User: The target is a type II toxin-antitoxin system MqsR family toxin from Gemmatimonadota.

Target sequence: MGLRDVRVLLVDALESGRYQHQARQAQSEKNLLATEEISAAEVVALLHRCRGSEYSTSPLHFDPATTCHVFRPVQRGERWYIKAYFLSNDAVFISVHRAEH

Starting binder: NYYYNYYYNDPYGENREYYIEFDKVAKANGGSAYLIILRYMDKKGRRWIVHLFAPSLKEAKKLAKKEIKKMKKKGYIILAKPIIKELKPKAQ

A model of the two together, with the target as the first chain:
Amino acid sequence: MGLRDVRVLLVDALESGRYQHQARQAQSEKNLLATEEISAAEVVALLHRCRGSEYSTSPLHFDPATTCHVFRPVQRGERWYIKAYFLSNDAVFISVHRAEH
Amino acid sequence: NYYYNYYYNDPYGENREYYIEFDKVAKANGGSAYLIILRYMDKKGRRWIVHLFAPSLKEAKKLAKKEIKKMKKKGYIILAKPIIKELKPKAQ
Repeated sequence: MGLRDVRVLLVDALESGRYQHQARQAQSEKNLLATEEISAAEVVALLHRCRGSEYSTSPLHFDPATTCHVFRPVQRGERWYIKAYFLSNDAVFISVHRAEH
Repeated sequence: NYYYNYYYNDPYGENREYYIEFDKVAKANGGSAYLIILRYMDKKGRRWIVHLFAPSLKEAKKLAKKEIKKMKKKGYIILAKPIIKELKPKAQ
């Protein structure tokens, strides 16, 4: 399953409200969707800008059978970092923020 | 290997805080810990997954019960039965 298929599923989850957030003890401000500083529609726009070279996967550290999807799109000269995984039909967002590079 | 994957796949420390907490518990418990996964909805309707760690199954059940009680006091809704699983360190 590649970027195109994952993007379709993640956009559908965002547009239908089937998403949730992974709670972080020290870095909750790194999920701007959870803090409502950006909207689900803005995240959809970011995902549509993501090129194949800007997409990757990694295992979830404490549950490595789960695949995390990483998106590093550029919008208006700013690189973003979006990290999420799926739980059943829901998307779970770990990170939604601007990248430092 | 937790350390290798942690550094490579977590450039902004998204999961490092959980690994640090796991390491604290695991050092006190012979290298293993129990992961507790709780799912709840806050008063604004936002859905959350929280991860907690305990040194034993008994303590994990106790911690899950305590946290659920706190969430309910805040008016949060518990979305699913707690998941409790043992994590063991693995050699690379």

Model: All structures and binding outcomes here are computed predictions, not measurements.

User: What does N5L do to the starting binder?

Model: Predicted binding is weaker, so the start remains the reference, the best design so far. N5, in the binder's first helix, has no steady contact with the target, yet with hydrophobic leucine there the binder cannot be placed reliably. The contacts do not explain why.

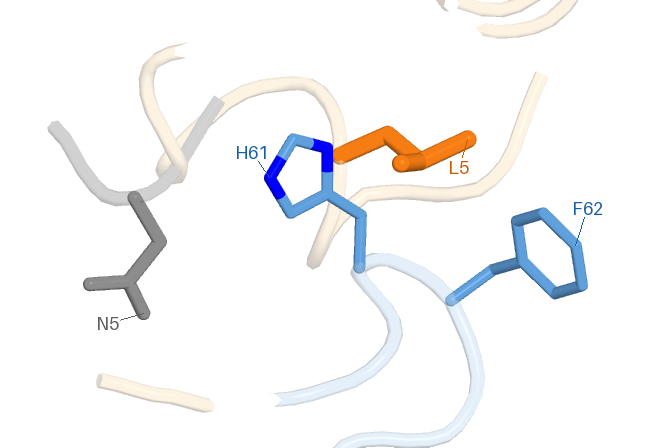
N5L laid onto the reference pose near target H61 and F62, with the old side chain gray, the new one orange and target residues blue. The close-ups each come from a single predicted structure, whose polar contacts are dashed; the text goes by what most predictions agree on, which may be fewer bonds.

User: How about Y12N + E14W?

Model: The calculation disfavors the pair, and the reference stays. Both sit in a binder loop. Y12 rests against target Y81, H97, A99 and E100 and hydrogen-bonds to the E100 backbone, while E14 lies against target R24 and I94 and hydrogen-bonds to Y81 and S95. The variant has no dependable pose. Bulky tryptophan may fit poorly in the glutamate's polar site, but this round cannot separate the changes.

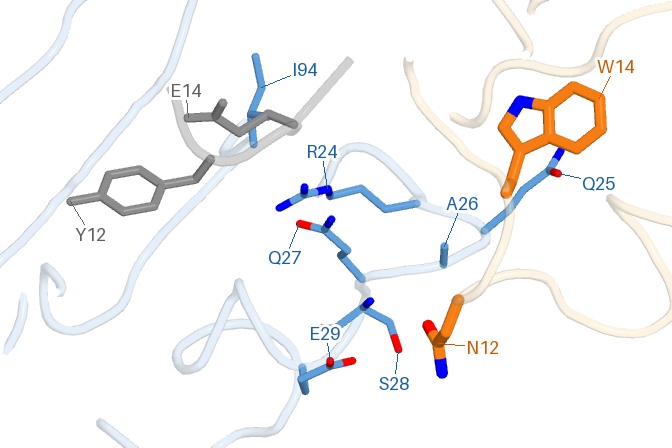
Y12N + E14W overlaid on the reference pose, with target R24 through E29 and I94.

User: What happens with W48L + I49V?

Model: Predicted binding is stronger, and this becomes the reference. Both residues are in the binder's second strand. W48 touches target H21, A23 and A34, whereas L48 touches only A23. V49 keeps the isoleucine's contacts with target Q20 and V92 and its backbone hydrogen bonds to H21 and A23. Smaller side chains may let the paired strands settle more comfortably, though neither change can be credited alone.

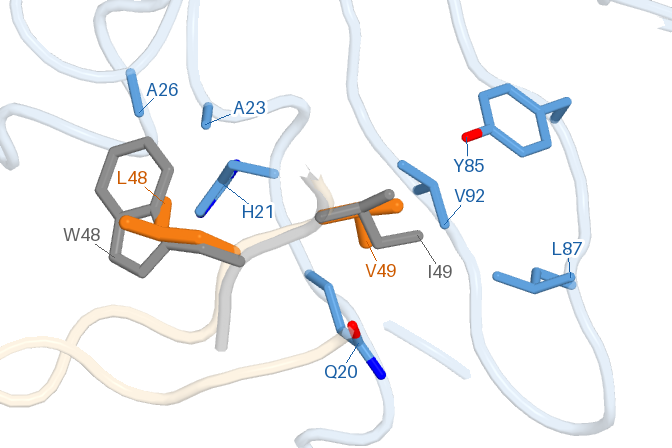
W48L + I49V with target Q20, H21, A23 and V92.

User: And Y7N on that reference?

Model: Predicted binding is about the same, so the change is not kept. Y7, in the binder's first helix, only grazes target H61, and N7 makes no lasting contact. Binder Y6 and Y12 lose touch with target H61 and E100, respectively, at no evident cost.

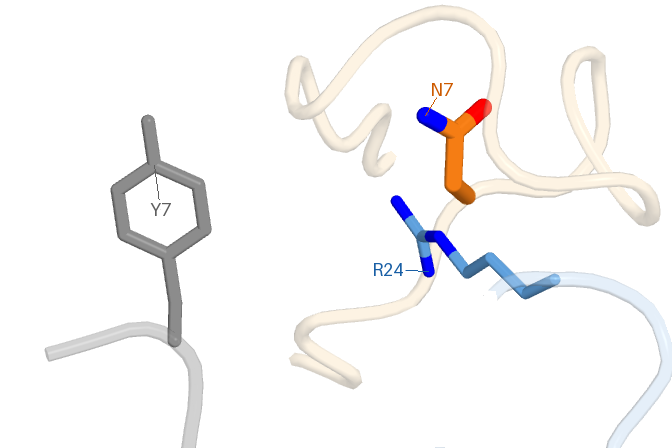
Y7N near target R24, with the old binder laid onto the new pose.

User: What does the binder change L87T do?

Model: It is favored by the calculation and joins the reference. The leucine, in the third strand, only brushes target F62 and D63. Threonine sits against F62 and hydrogen-bonds to its backbone, and binder F22 also comes into contact with F62. A small side chain with a hydroxyl probably suits the exposed backbone of this target loop.

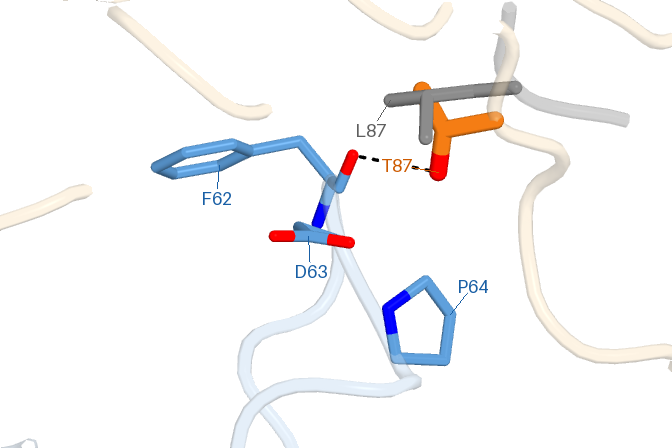
L87T beside target F62, D63 and P64.

User: What about Y12N by itself?

Model: The calculation shows no real preference, and Y12 stays. The tyrosine lies against target Y81, H97 and A99, with a backbone hydrogen bond to K30. Asparagine trades these for a hydrogen bond to H97. The ring thus seems dispensable, which points to E14W as the likelier problem in the earlier pair, although the reference has since changed.

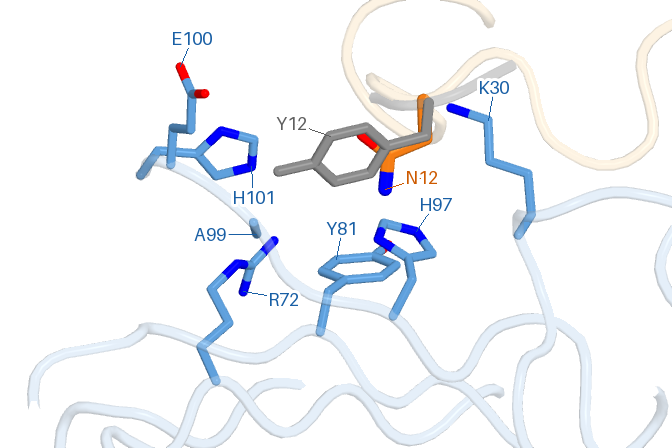
Y12N with target K30, Y81, H97 and A99.

User: How does R39Q fare?

Model: Predicted binding holds about level, leaving the reference as it is. R39, in the binder's first strand, touches target L87. Glutamine keeps that contact and adds packing and a hydrogen bond with target Q20. Meanwhile, binder N9, P11 and E14 lose contacts, which may offset the gain.

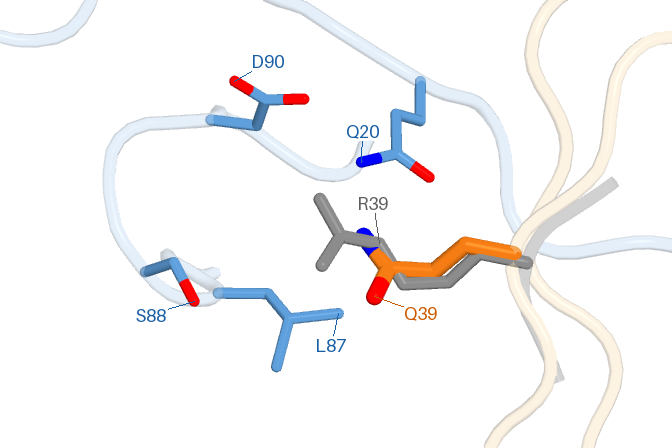
R39Q with target Q20, L87, S88 and D90.

User: And E14D?

Model: This change is disfavored by the calculation and is dropped. Binder E14 touches target Q25 and I94, hydrogen-bonds to S95 and makes a backbone hydrogen bond to Q25. D14 touches K30 and I94 without those bonds. Nearby, binder N9 loses its bond to target K83, and P11 and Y12 leave target Y81. The charge is the same, so the shorter reach may be what unsettles the loop in this design.

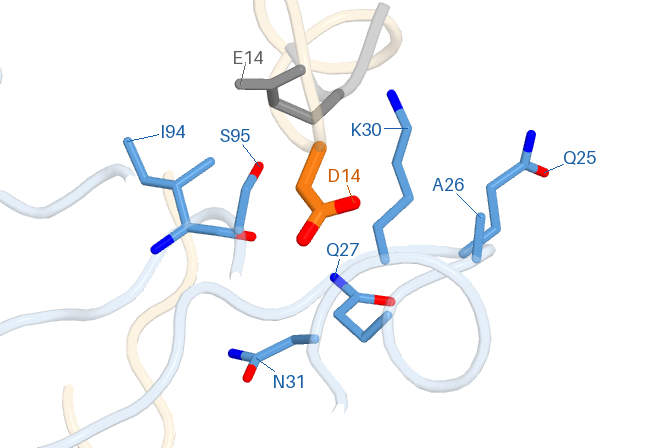
E14D with target Q25, K30, I94 and S95.

User: What comes of L35F + H51V?

Model: Weaker predicted binding, so neither is kept. In the binder's first strand, F35 touches target F62 and D63 just as leucine does. In the second, H51 lies against target Q22 and F62 and hydrogen-bonds to target Y85, while valine retains only F62. Binder Y18 also loses F62. Removing the histidine's polar contact is a plausible cause, but the larger residue at 35 could contribute.

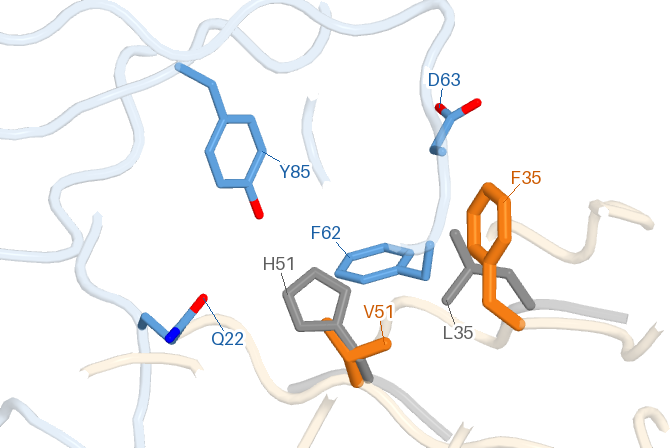
L35F + H51V with target Q22, F62, D63 and Y85.

User: What about Y12D + R39Q?

Model: Predicted binding is essentially unchanged, and so is the reference. Of the tyrosine's partners, binder D12 keeps target Y81 and gives up K30, H97 and A99. Binder Q39 again keeps target L87 and adds a hydrogen bond to Q20. As in the separate rounds, both positions appear tolerant.

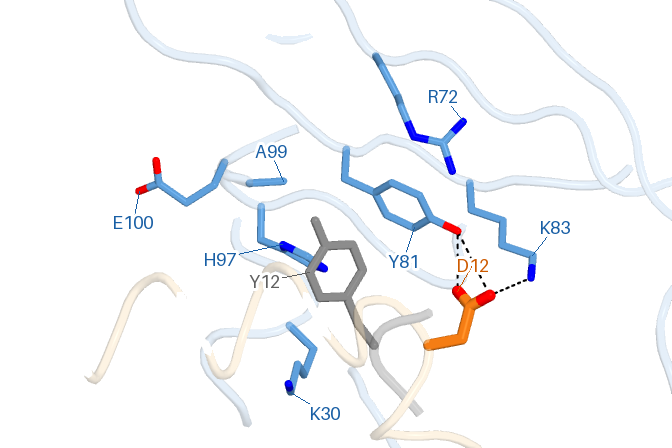
Y12D with target K30, Y81, H97 and A99.

User: How does the binder respond to K85Y?

Model: Its predicted binding is stronger, and the change enters the reference. The lysine, in the third strand, forms a salt bridge with target D63. Tyrosine both hydrogen-bonds to D63 and rests against it, and binder Y8 gains contact with target H61. A ring that offers surface as well as a hydrogen bond may serve better here than charge.

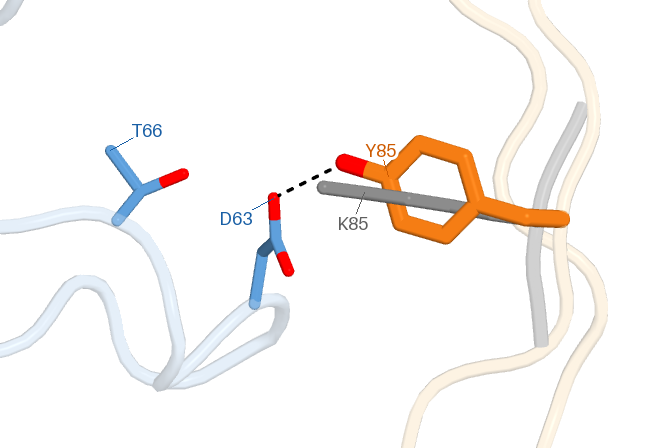
K85Y with target D63 and T66.

User: And T87I?

Model: The calculation disfavors it, so binder T87 stays. Isoleucine touches target D63, but gives up the threonine's packing against F62 and its hydrogen bond to that backbone. Both side chains are beta-branched, yet isoleucine is larger and has no hydroxyl. With leucine also behind threonine, the position seems to prefer a small hydrogen-bonding residue.

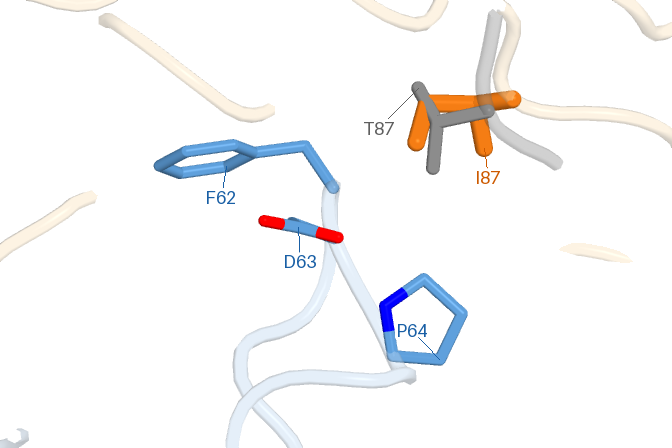
T87I beside target F62, D63 and P64.

User: What is the effect of E21W + F22L?

Model: Predicted binding is far weaker, and the reference stands. In the binder's second helix, E21 forms a salt bridge with target R24, and F22 lies against target H61 and F62. Neither replacement holds a steady contact. The binder shifts, and its D10 and P11 lose target K83 and Y81. The lost charge pair, the lost aromatic packing or both could be responsible.

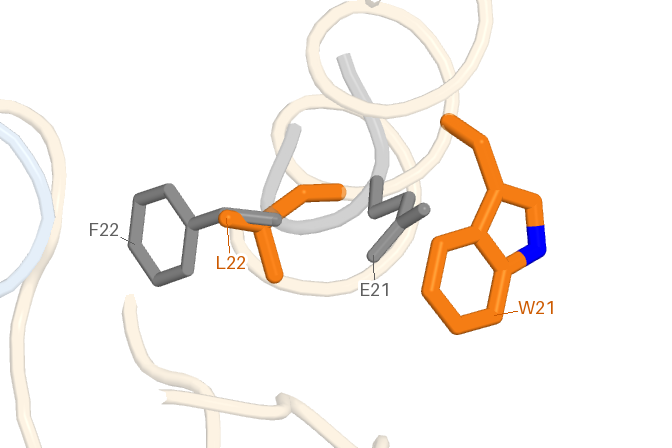
E21W + F22L, with the old binder laid onto the new pose and no target residue close enough to draw.

User: What about F53L?

Model: It is strongly disfavored by the calculation and is not carried forward. F53, in the binder's second strand, sits against target F62, which leucine hardly reaches. The pose moves, again separating binder D10 and P11 from target K83 and Y81. Since leucine is also hydrophobic, the ring's size and flat shape probably help hold the whole binder in position.

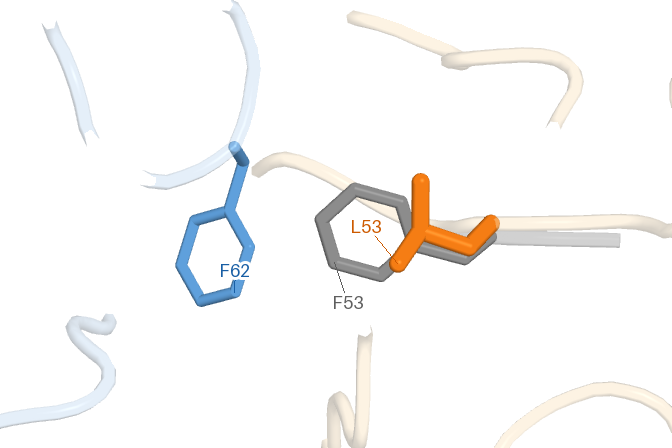
F53L beside target F62.

User: How does E14D + D23N compare?

Model: It comes out about even in predicted binding and is not adopted. In this reference, binder E14 hydrogen-bonds to target Y81, forms a salt bridge with K83 and touches I94. D14 keeps K83 and I94, exchanging Y81 for a salt bridge with R24 and a hydrogen bond to S95. In the binder's second helix, D23N removes a hydrogen bond to target H61. Aspartate finds polar partners here that it lacks in the earlier E14D round, which may explain the tolerance. Whether D23N or the newer reference allows this is unresolved.

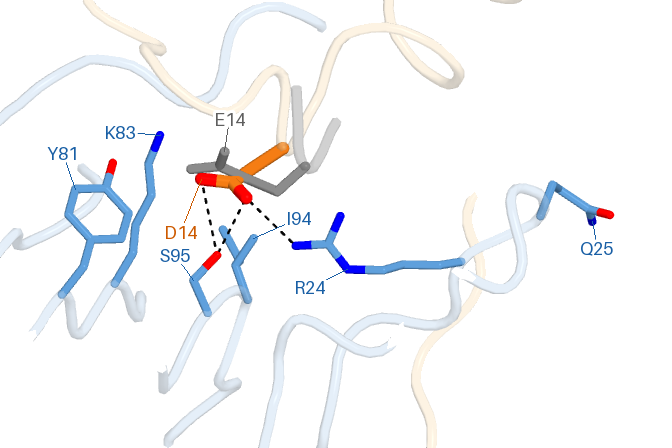
E14D with target R24, Y81, K83, I94 and S95.

User: And K88R?

Model: The calculation is indifferent, and K88 stays. In this binder loop, lysine and arginine both merely skim target H61 and P64, so exchanging one positive side chain for another alters little.

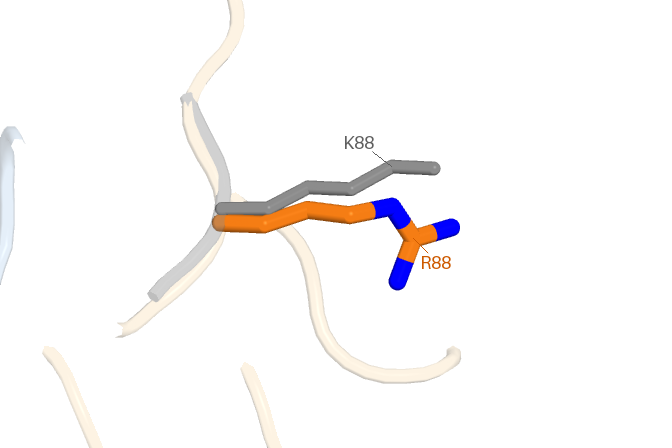
K88R, with no target residue near enough to be drawn.

User: Which design is best overall?

Model: The one carrying W48L + I49V + K85Y + L87T. Its predicted binding is far stronger than the start's, and its interface is modelled with confidence.

Its sequence: NYYYNYYYNDPYGENREYYIEFDKVAKANGGSAYLIILRYMDKKGRRLVVHLFAPSLKEAKKLAKKEIKKMKKKGYIILAKPIIYETKPKAQ

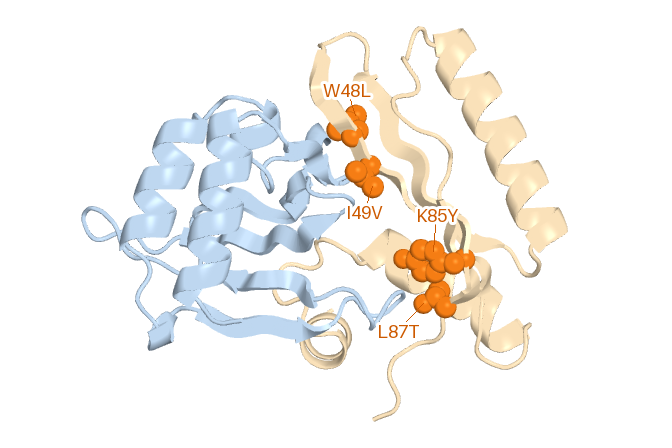
The whole final complex, with the target pale blue, the binder pale orange and side chains that differ from the start as orange spheres.

User: What does this target want from a binder?

Model: The predictions favor aromatic side chains around target F62, supplied by binder Y18, Y19, F22, H51 and F53, with the clearest evidence for F53. On the same target loop, they favor hydrogen bonding combined with packing: threonine at binder 87 for the F62 backbone, and tyrosine at binder 85 for D63.

Where the binder's second strand pairs with target H21 and A23, the smaller L48 and V49 are favored together. The best design also keeps polar partners: binder E21 for target R24, binder H51 for target Y85, and an acid at binder 14 near target Y81 and K83, where glutamate is more dependable than aspartate. Binder positions 7, 12, 39 and 88 tolerate the polar replacements tried on their own.

The predictions argue against leucine at binder 5 or 53 and against leucine or isoleucine at binder 87. They also disfavor Y12N + E14W, L35F + H51V and especially E21W + F22L, each of which replaces a polar interface residue with a hydrophobic one.